Biochemist: A phenylalanine lies on a helix of our target, a TPM domain-containing protein from Rubritalea, with acidic residues close by. The target sequence is: MHLSAEECPHCGLVLAQLDELYAGFDRTVRRPHDAAGVLRVADRKRVTKWIARAERAFPQLYFCVATCSLSDEQNIRSYGFWLMNRGEFKDIPESASEDGCVMLLIDVNRKEVCLHVGYLLDAAMNEEESFDALTIGHPYLLESNFMHSIEVMLGGVRKYVKRLRRKARRLAK

The starting binder, a nanobody numbered sequentially along its chain, is: QVQLQESGGGLVQPGGSLRLSCAASGSLSSSASMGWYRQPPGKQREWVATINRRGTPYYADSVKGRFAISRDNAKNTVYLQMNDLKPEDTAVYYCNAFDGGRNSWGQGTQVTVSS

Here is the predicted structure of the unmutated complex.
């Protein structure tokens, strides 16, 4: 995603200001990207397997599952915007479009979640529909059952991405 | 800001029924997810049921078949019909709204299931 003004649509700050706000955060984005440290080794392996299956089904896309722990001055949407614009995403399949990111982002501190997509799906995405896809996993997030929340949410994400890809192909015509 | 007000709690015998209501006031969008949580005595708050903006319900295993969540968007109200109540259903019941990534909570209503 490229913005002429480099301004976050969720908070109004420019990328340079977000660089300061998130200076302590790792910009190397692994999959999963467990910045909050809540996933055990076995959990990370389960996420990696899910990603591999999803990327076989959607060769032009790549998936990231990210956790973070945000302070009161930070916002999950601006963090996601910053990470999408500043992050160096690792181990991306050669078949994937650089604009084909699908990122499930979880703030373990505030118990918030959102779905970020790159340019390939952006025009087809509806934020309200993305939250519908995450709804069934949200109760487990509120209980701090992070891995179960992620598994349930990823099921919703896969179904939603399937619809988004069909919609995006129609819009491109 | 959204404010949530629960009502309908009370004392009931095992096997009985109660209907909880949660009225939302303020700026709650029509796209909000609504839910019920409960906190049993001495335990952590646990999820009970969720209903999405389209009216699709989801339930915790412990209440499936006994509880029914519904919503009336015209009244900005969500309901929890609780049937075949058991002593383990005793808890403070909280309404939750999930709207635009933010959580709002009600103050809770006590449900006591006791002979």
């Amino acid at each position: 995603m490229h913005l002429s003004a480099e301004e976050c649509p969720h908070c109004g700050l420019v990328l340079a200001q977000l660089d300061e706000l998130y200076a302590g955060f790792d910009r190397t984005v692994r999959r999963p990207h467990d910045a909050a440290g809540v996933l055990r080794v076995a959990d990370r392996k389960r996420v990696t397997k899910w990603i591999a299956r999803a990327e076989r089904a959607f060769p032009q896309l790549y998936f990231c599952v990210a956790t973070c722990s945000l302070s009161d001055e930070q916002n999950i949407r601006s963090y996601g915007f910053w990470l999408m614009n500043r992050g160096e995403f690792k181990d991306i399949p050669e078949s994937a479009s650089e604009d084909g990111c699908v990122m499930l982002l979880i703030d373990v501190n505030r118990k918030e979640v959102c779905l970020h997509v790159g340019y390939l799906l952006d025009a087809a995405m509806n934020e309200e529909e993305s939250f519908d896809a995450l709804t069934i996993g949200h109760p487990y997030l509120l209980e701090s059952n992070f891995m179960h929340s992620i598994e349930v949410m990823l099921g919703g994400v896969r179904k939603y991405v399937k619809r988004l890809r069909r919609k995006a192909r129609r819009l491109a015509k | 800001q959204v404010q949530l007000q629960e009502s309908g709690g009370g004392l009931v015998q095992p096997g009985g029924s109660l209907r909880l209501s949660c009225a939302a006031s303020g700026s709650l969008s029509s796209s909000a997810s609504m839910g019920w949580y409960r906190q049993p005595p001495g335990k952590q708050r646990e999820w009970v049921a969720t209903i999405n903006r389209r009216g699709t319900p989801y339930y915790a295993d412990s209440v499936k078949g006994r509880f029914a969540i519904s919503r009336d968007n015209a009244k900005n109200t969500v309901y929890l019909q609780m049937n075949d109540l058991k002593p383990e259903d005793t808890a403070v019941y909280y309404c939750n709204a999930f709207d635009g990534g933010r959580n709002s909570w009600g103050q809770g209503t006590q449900v006591t299931v006791s002979s």

Structural biologist: That phenylalanine is target F131. All structures and outcomes here are model predictions, so experiments could tell a different story. Each trial mutates the template, meaning the best design so far, and is compared with it.

Biochemist: In the first trial, does the R54→Y, G101→T variant hold the target more tightly?

Structural biologist: Seemingly not; its predicted grip loosens greatly. In the template, R54 in CDR2 forms a salt bridge with target D132, and G101 in CDR3 grazes target R77, E112 and F131. Tyrosine gives up the charge and threonine may crowd the loop, but with no reliable pose I can't divide the blame.

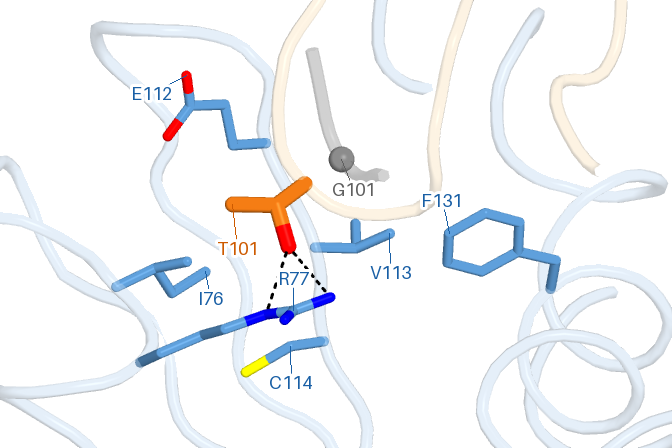
G101→T near target R77, E112, V113 and F131, with the old side chain gray, the new one orange and target residues blue. Dashes in these pictures mark polar contacts in a single prediction; a bond that most other predictions lack is treated as absent in the text.

Biochemist: If we make G101→A and N103→D, do we lose affinity?

Structural biologist: Yes, predicted affinity falls sharply, and the pose is uncertain. Template N103, also in CDR3, only brushes target K111, H138 and L142. Both failed pairs add a side chain at 101, which suggests little room there, though neither isolates that mutation.

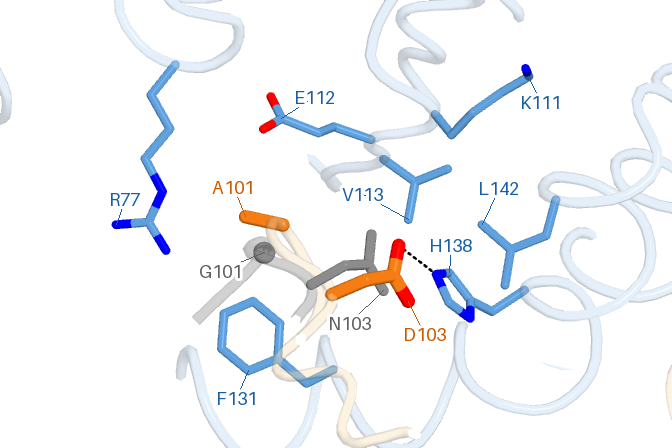
N103→D and G101→A among target K111, E112, V113, F131 and H138.

Biochemist: Consider R102→K with N103→Q. Does that raise, lower or preserve binding?

Structural biologist: It roughly preserves predicted binding, so the template stays. The light touch of R102 on target E112 disappears, while Q103 hydrogen-bonds to target T135 and the D132 backbone and rests against I136. The binder sits differently, however, so these contacts aren't simply additions to the old interface.

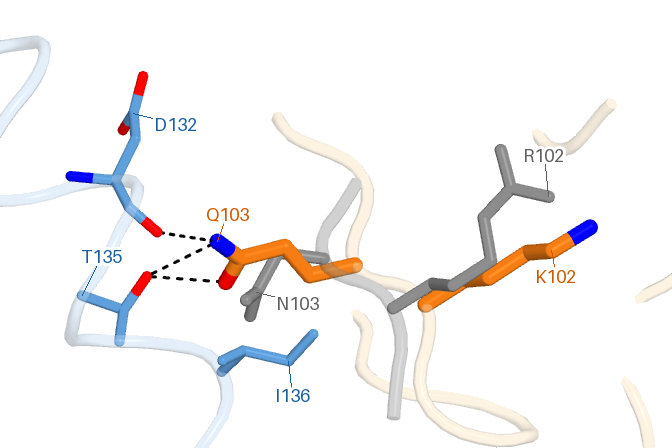
N103→Q and R102→K with target D132, T135 and I136, the old binder overlaid on the new pose.

Biochemist: What's the verdict on R53→Y and Y58→E, both in CDR2?

Structural biologist: Unfavorable: weaker predicted binding, without a dependable pose. Template R53 lies against target D132 and pairs with its charge, while Y58 covers target I136. Tyrosine cannot make that salt bridge and glutamate is a poor partner for isoleucine, so either could matter.

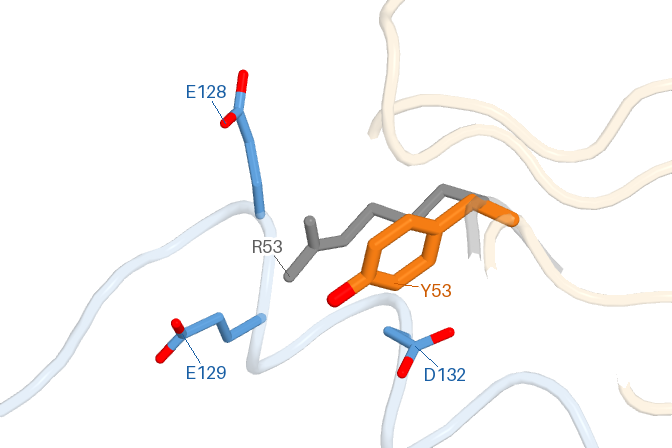
R53→Y beside target E128, E129 and D132.

Biochemist: True or false: F98→S with G100→Q would boost affinity.

Structural biologist: False; predicted affinity goes down, and the binder finds no convincing placement. F98 in CDR3 nestles against target V113, F131 and H138, and the G100 backbone hydrogen-bonds to target R77. Serine probably leaves that largely nonpolar patch uncovered, although glutamine may contribute to the loss.

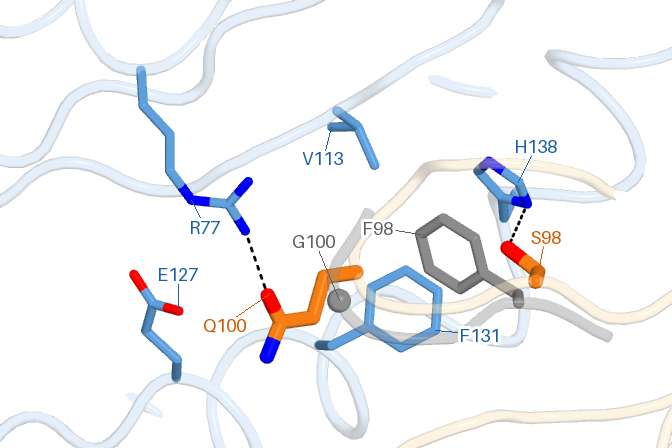
F98→S and G100→Q with target R77, V113, F131 and H138.

Biochemist: Does the N52→R, Y58→R, R102→I variant hold on more tightly?

Structural biologist: Seemingly not; its computed grip is far weaker, with no trustworthy pose. Template N52 in CDR2 just reaches target T135, Y58 meets target I136, and R102 skims target E112. An arginine at 52 might crowd the helix, but the contacts don't single out a cause.

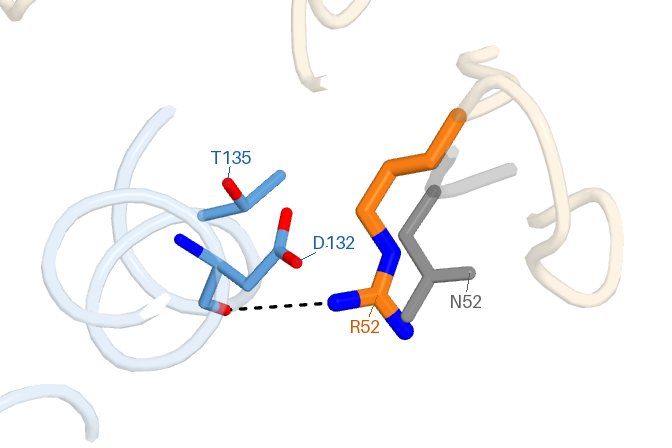
N52→R near target D132 and T135.

Biochemist: If we make S31→I and G100→R, do we lose affinity?

Structural biologist: No, the predicted gain is large, and this becomes the template. R100 keeps the backbone hydrogen bond to target R77 and now leans on target F131, plausibly using its long hydrocarbon stem to cover the ring. In CDR1, S31 rested on target E128, whereas I31 has no lasting contact.

Elsewhere, binder A32 settles against target F131, S33 against target T135 and R53 against target E128, while R54 loses its salt bridge. The gain may reflect this wider adjustment, and neither mutation can claim it alone.

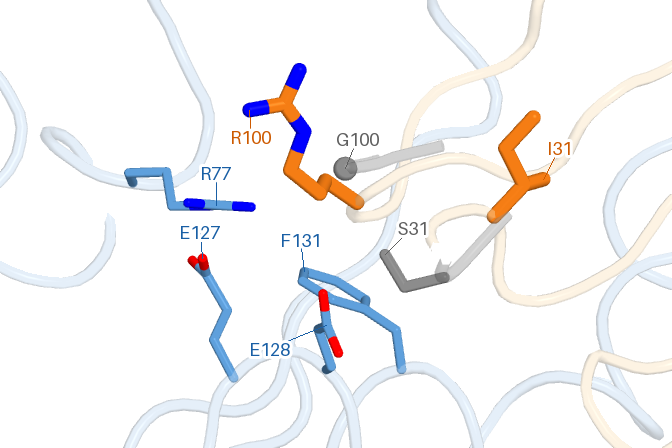
G100→R and S31→I with target R77, E127, E128 and F131.

Biochemist: Consider A32→W with R100→E. Is binding raised, lowered or preserved?

Structural biologist: Lowered greatly, the prediction says, and the pose is unresolved. Both template residues touch target F131. Tryptophan may not fit where alanine does, and glutamate brings negative charge toward an already acidic helix.

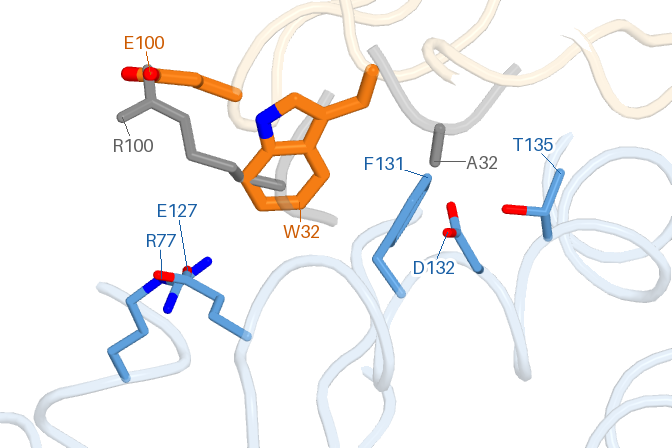
A32→W and R100→E around target R77, E127, F131 and D132.

Biochemist: What's the verdict on S33→A, R54→Y and Y58→R?

Structural biologist: Favorable: stronger predicted binding, and all three carry forward. A33 keeps serine's contact with target T135. Where R54 had become idle, Y54 lies against target D132 and hydrogen-bonds to it. R58 takes over tyrosine's contact with target I136, and binder N103 gains one with target L142.

Both R54→Y and Y58→R appeared in earlier losing trials, so their companions or the older template probably mattered there.

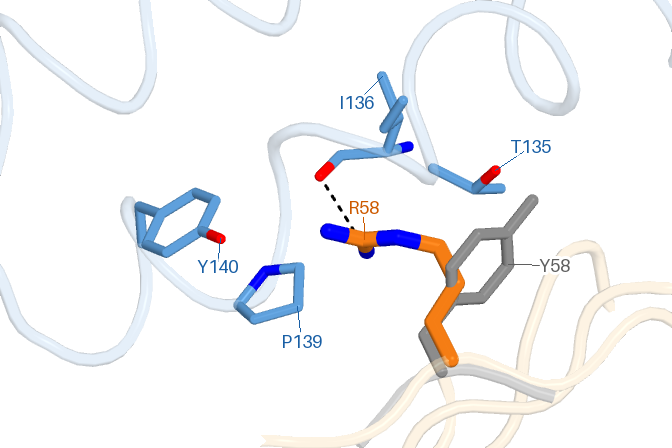
Y58→R beside target T135, I136, P139 and Y140.

Biochemist: True or false: R58→G with R100→V would boost affinity.

Structural biologist: False; computed affinity drops, and the template stands. Glycine abandons target I136, and binder N103 slips off target L142. V100 retains both the backbone bond to target R77 and contact with F131. Losing the side chain at 58 is the more visible explanation, though valine's shorter reach and lack of charge could count too.

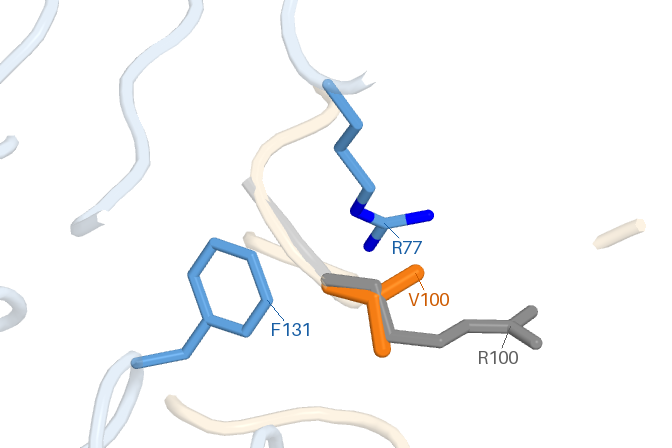
R100→V next to target R77 and F131.

Biochemist: Does the S29→T, Y54→E variant grip the target more tightly?

Structural biologist: Seemingly yes; predicted binding improves, making this the template. Position 29 in CDR1 makes no stable contact before or after, and E54 gives up tyrosine's interactions with target D132. Binder R58 gains a hydrogen bond to target Y140, while N103 stops packing against target L142. The mutated residues' own contacts don't explain the gain, so it may be indirect.

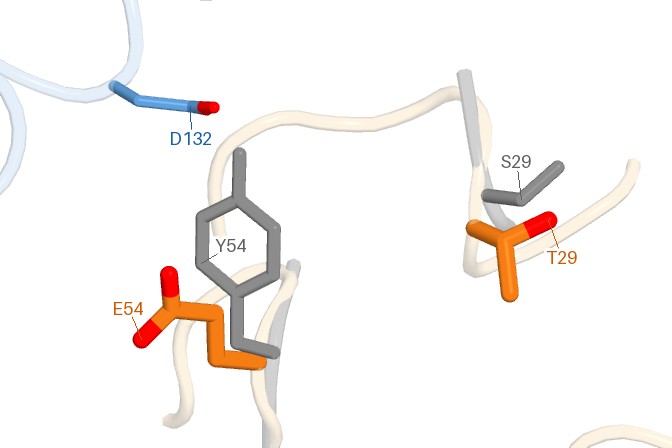
Y54→E and S29→T, shown with target D132.

Biochemist: If we make R100→K and R102→G, do we lose affinity?

Structural biologist: No, predicted affinity is about the same, and we keep the template. K100 preserves the contacts with target R77 and F131 and also reaches E127, while binder F98 regains contact with F131. Against that, G102 scarcely meets target E112, which arginine lay against. Binder R53 lets go of its salt bridge with target E128, and G101 loses a backbone hydrogen bond to target V113. Gains and losses may cancel.

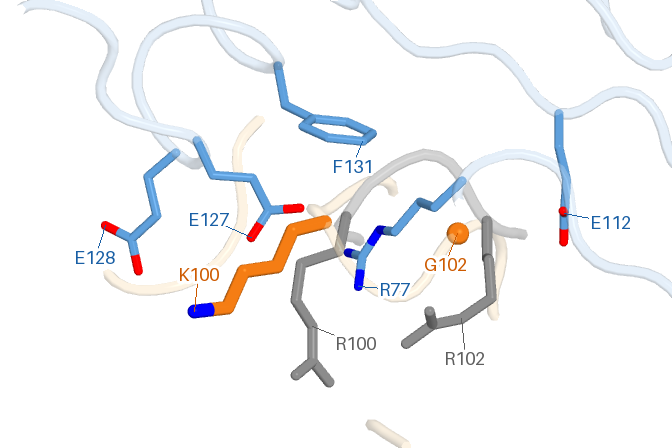
R100→K and R102→G with target R77, E112, E127 and F131.

Biochemist: Consider A33→K, F98→Y and R102→P. Do they raise, lower or preserve binding?

Structural biologist: They lower predicted binding steeply, leaving no credible pose. Template A33 sits against target T135, where lysine may be too long. F98 fits among target V113, L134, T135 and H138, possibly leaving no space for a hydroxyl. Proline removes the arginine lying on target E112 and could distort CDR3. Any of these might be responsible.

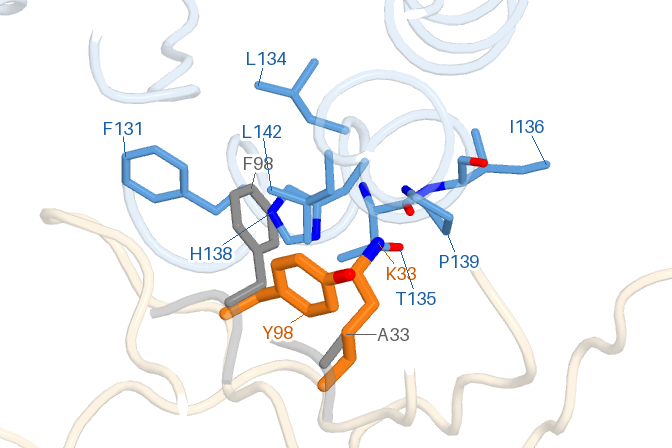
F98→Y and A33→K near target L134, T135 and H138, the variant overlaid on the template's pose.

Biochemist: What's the verdict on T50→G, R53→K and N96→F?

Structural biologist: Unfavorable: much weaker predicted binding, with the placement in doubt. Template R53 forms salt bridges with target E128 and D132; lysine keeps the charge but may not span both as arginine's broad tip does. T50 in CDR2 only grazes target P139, and N96 in CDR3 target H138 and L142, but changing their size could also disturb the binding face.

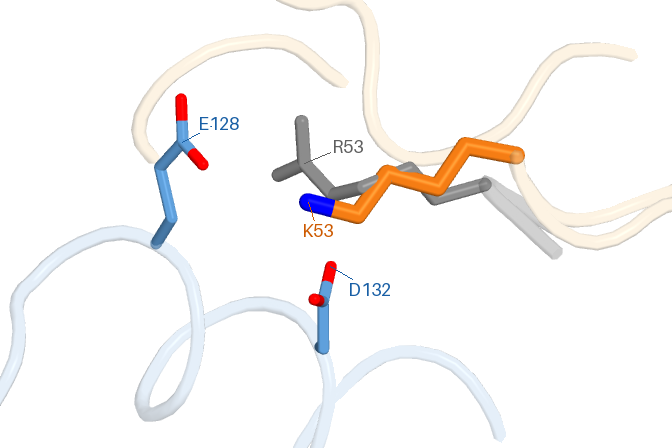
R53→K beside target E128 and D132, the variant overlaid on the template's pose.

Biochemist: True or false: A32→W with A33→T would boost affinity.

Structural biologist: False; predicted affinity goes far down, and no pose is well supported. These alanines lie against target F131 and T135, respectively. Tryptophan at 32 again accompanies a heavy loss, suggesting that CDR1 needs small residues here, though it never appears alone.

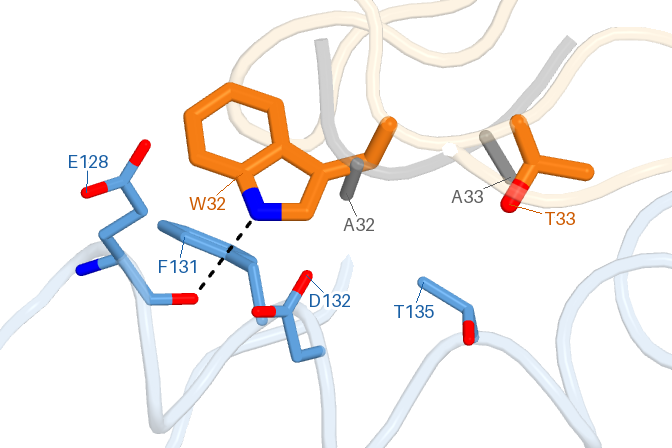
A32→W and A33→T facing target F131, D132 and T135.

Biochemist: Which design comes out best overall?

Structural biologist: The template from the S29→T, Y54→E trial. Relative to the start, it carries S29→T, S31→I, S33→A, R54→E, Y58→R and G100→R. It is predicted to bind far better, and its modelled interface is confident. Its sequence is: QVQLQESGGGLVQPGGSLRLSCAASGSLTSIAAMGWYRQPPGKQREWVATINREGTPRYADSVKGRFAISRDNAKNTVYLQMNDLKPEDTAVYYCNAFDRGRNSWGQGTQVTVSS

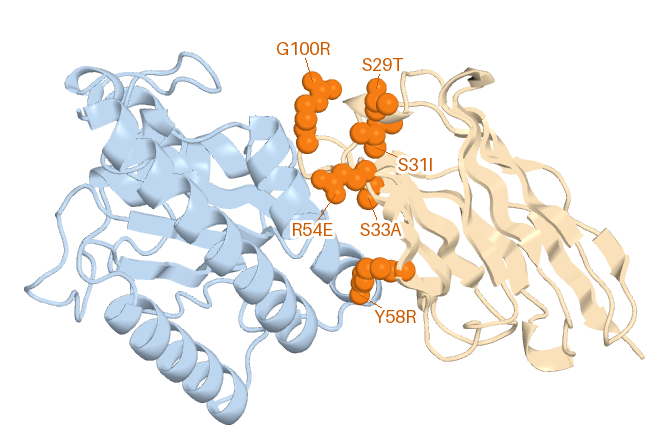
The whole final complex, with the target pale blue, the binder pale orange and side chains that differ from the start as orange spheres.

Biochemist: So what does this target want from a binder?

Structural biologist: The predictions favor close cover of the helical face around target F131. That means small residues at binder 32 and 33, phenylalanine at 98 against target V113, L134, T135 and H138, and a long positive side chain at 100, reaching F131 while its backbone bonds to target R77. They favor arginine at 53 for target E128 and D132, and at 58 for target I136 and Y140, while 54 needs no direct contact.

Along the target's strand, binder G101 bonds backbone to backbone with V113, R102 rests on E112, and N103 bonds to the K111 backbone as well as nearby H138. Binder framework aromatics Y37, W47 and W105, never varied, cover target P139, Y140 and L142, with W47 also making a backbone hydrogen bond to target E143.

The predictions argue against bulk at 32, 33 or 101, negative charge at 100, stripping the side chain from 58, and replacing R53 or F98. Each warning comes from combined mutations, so it remains an inference.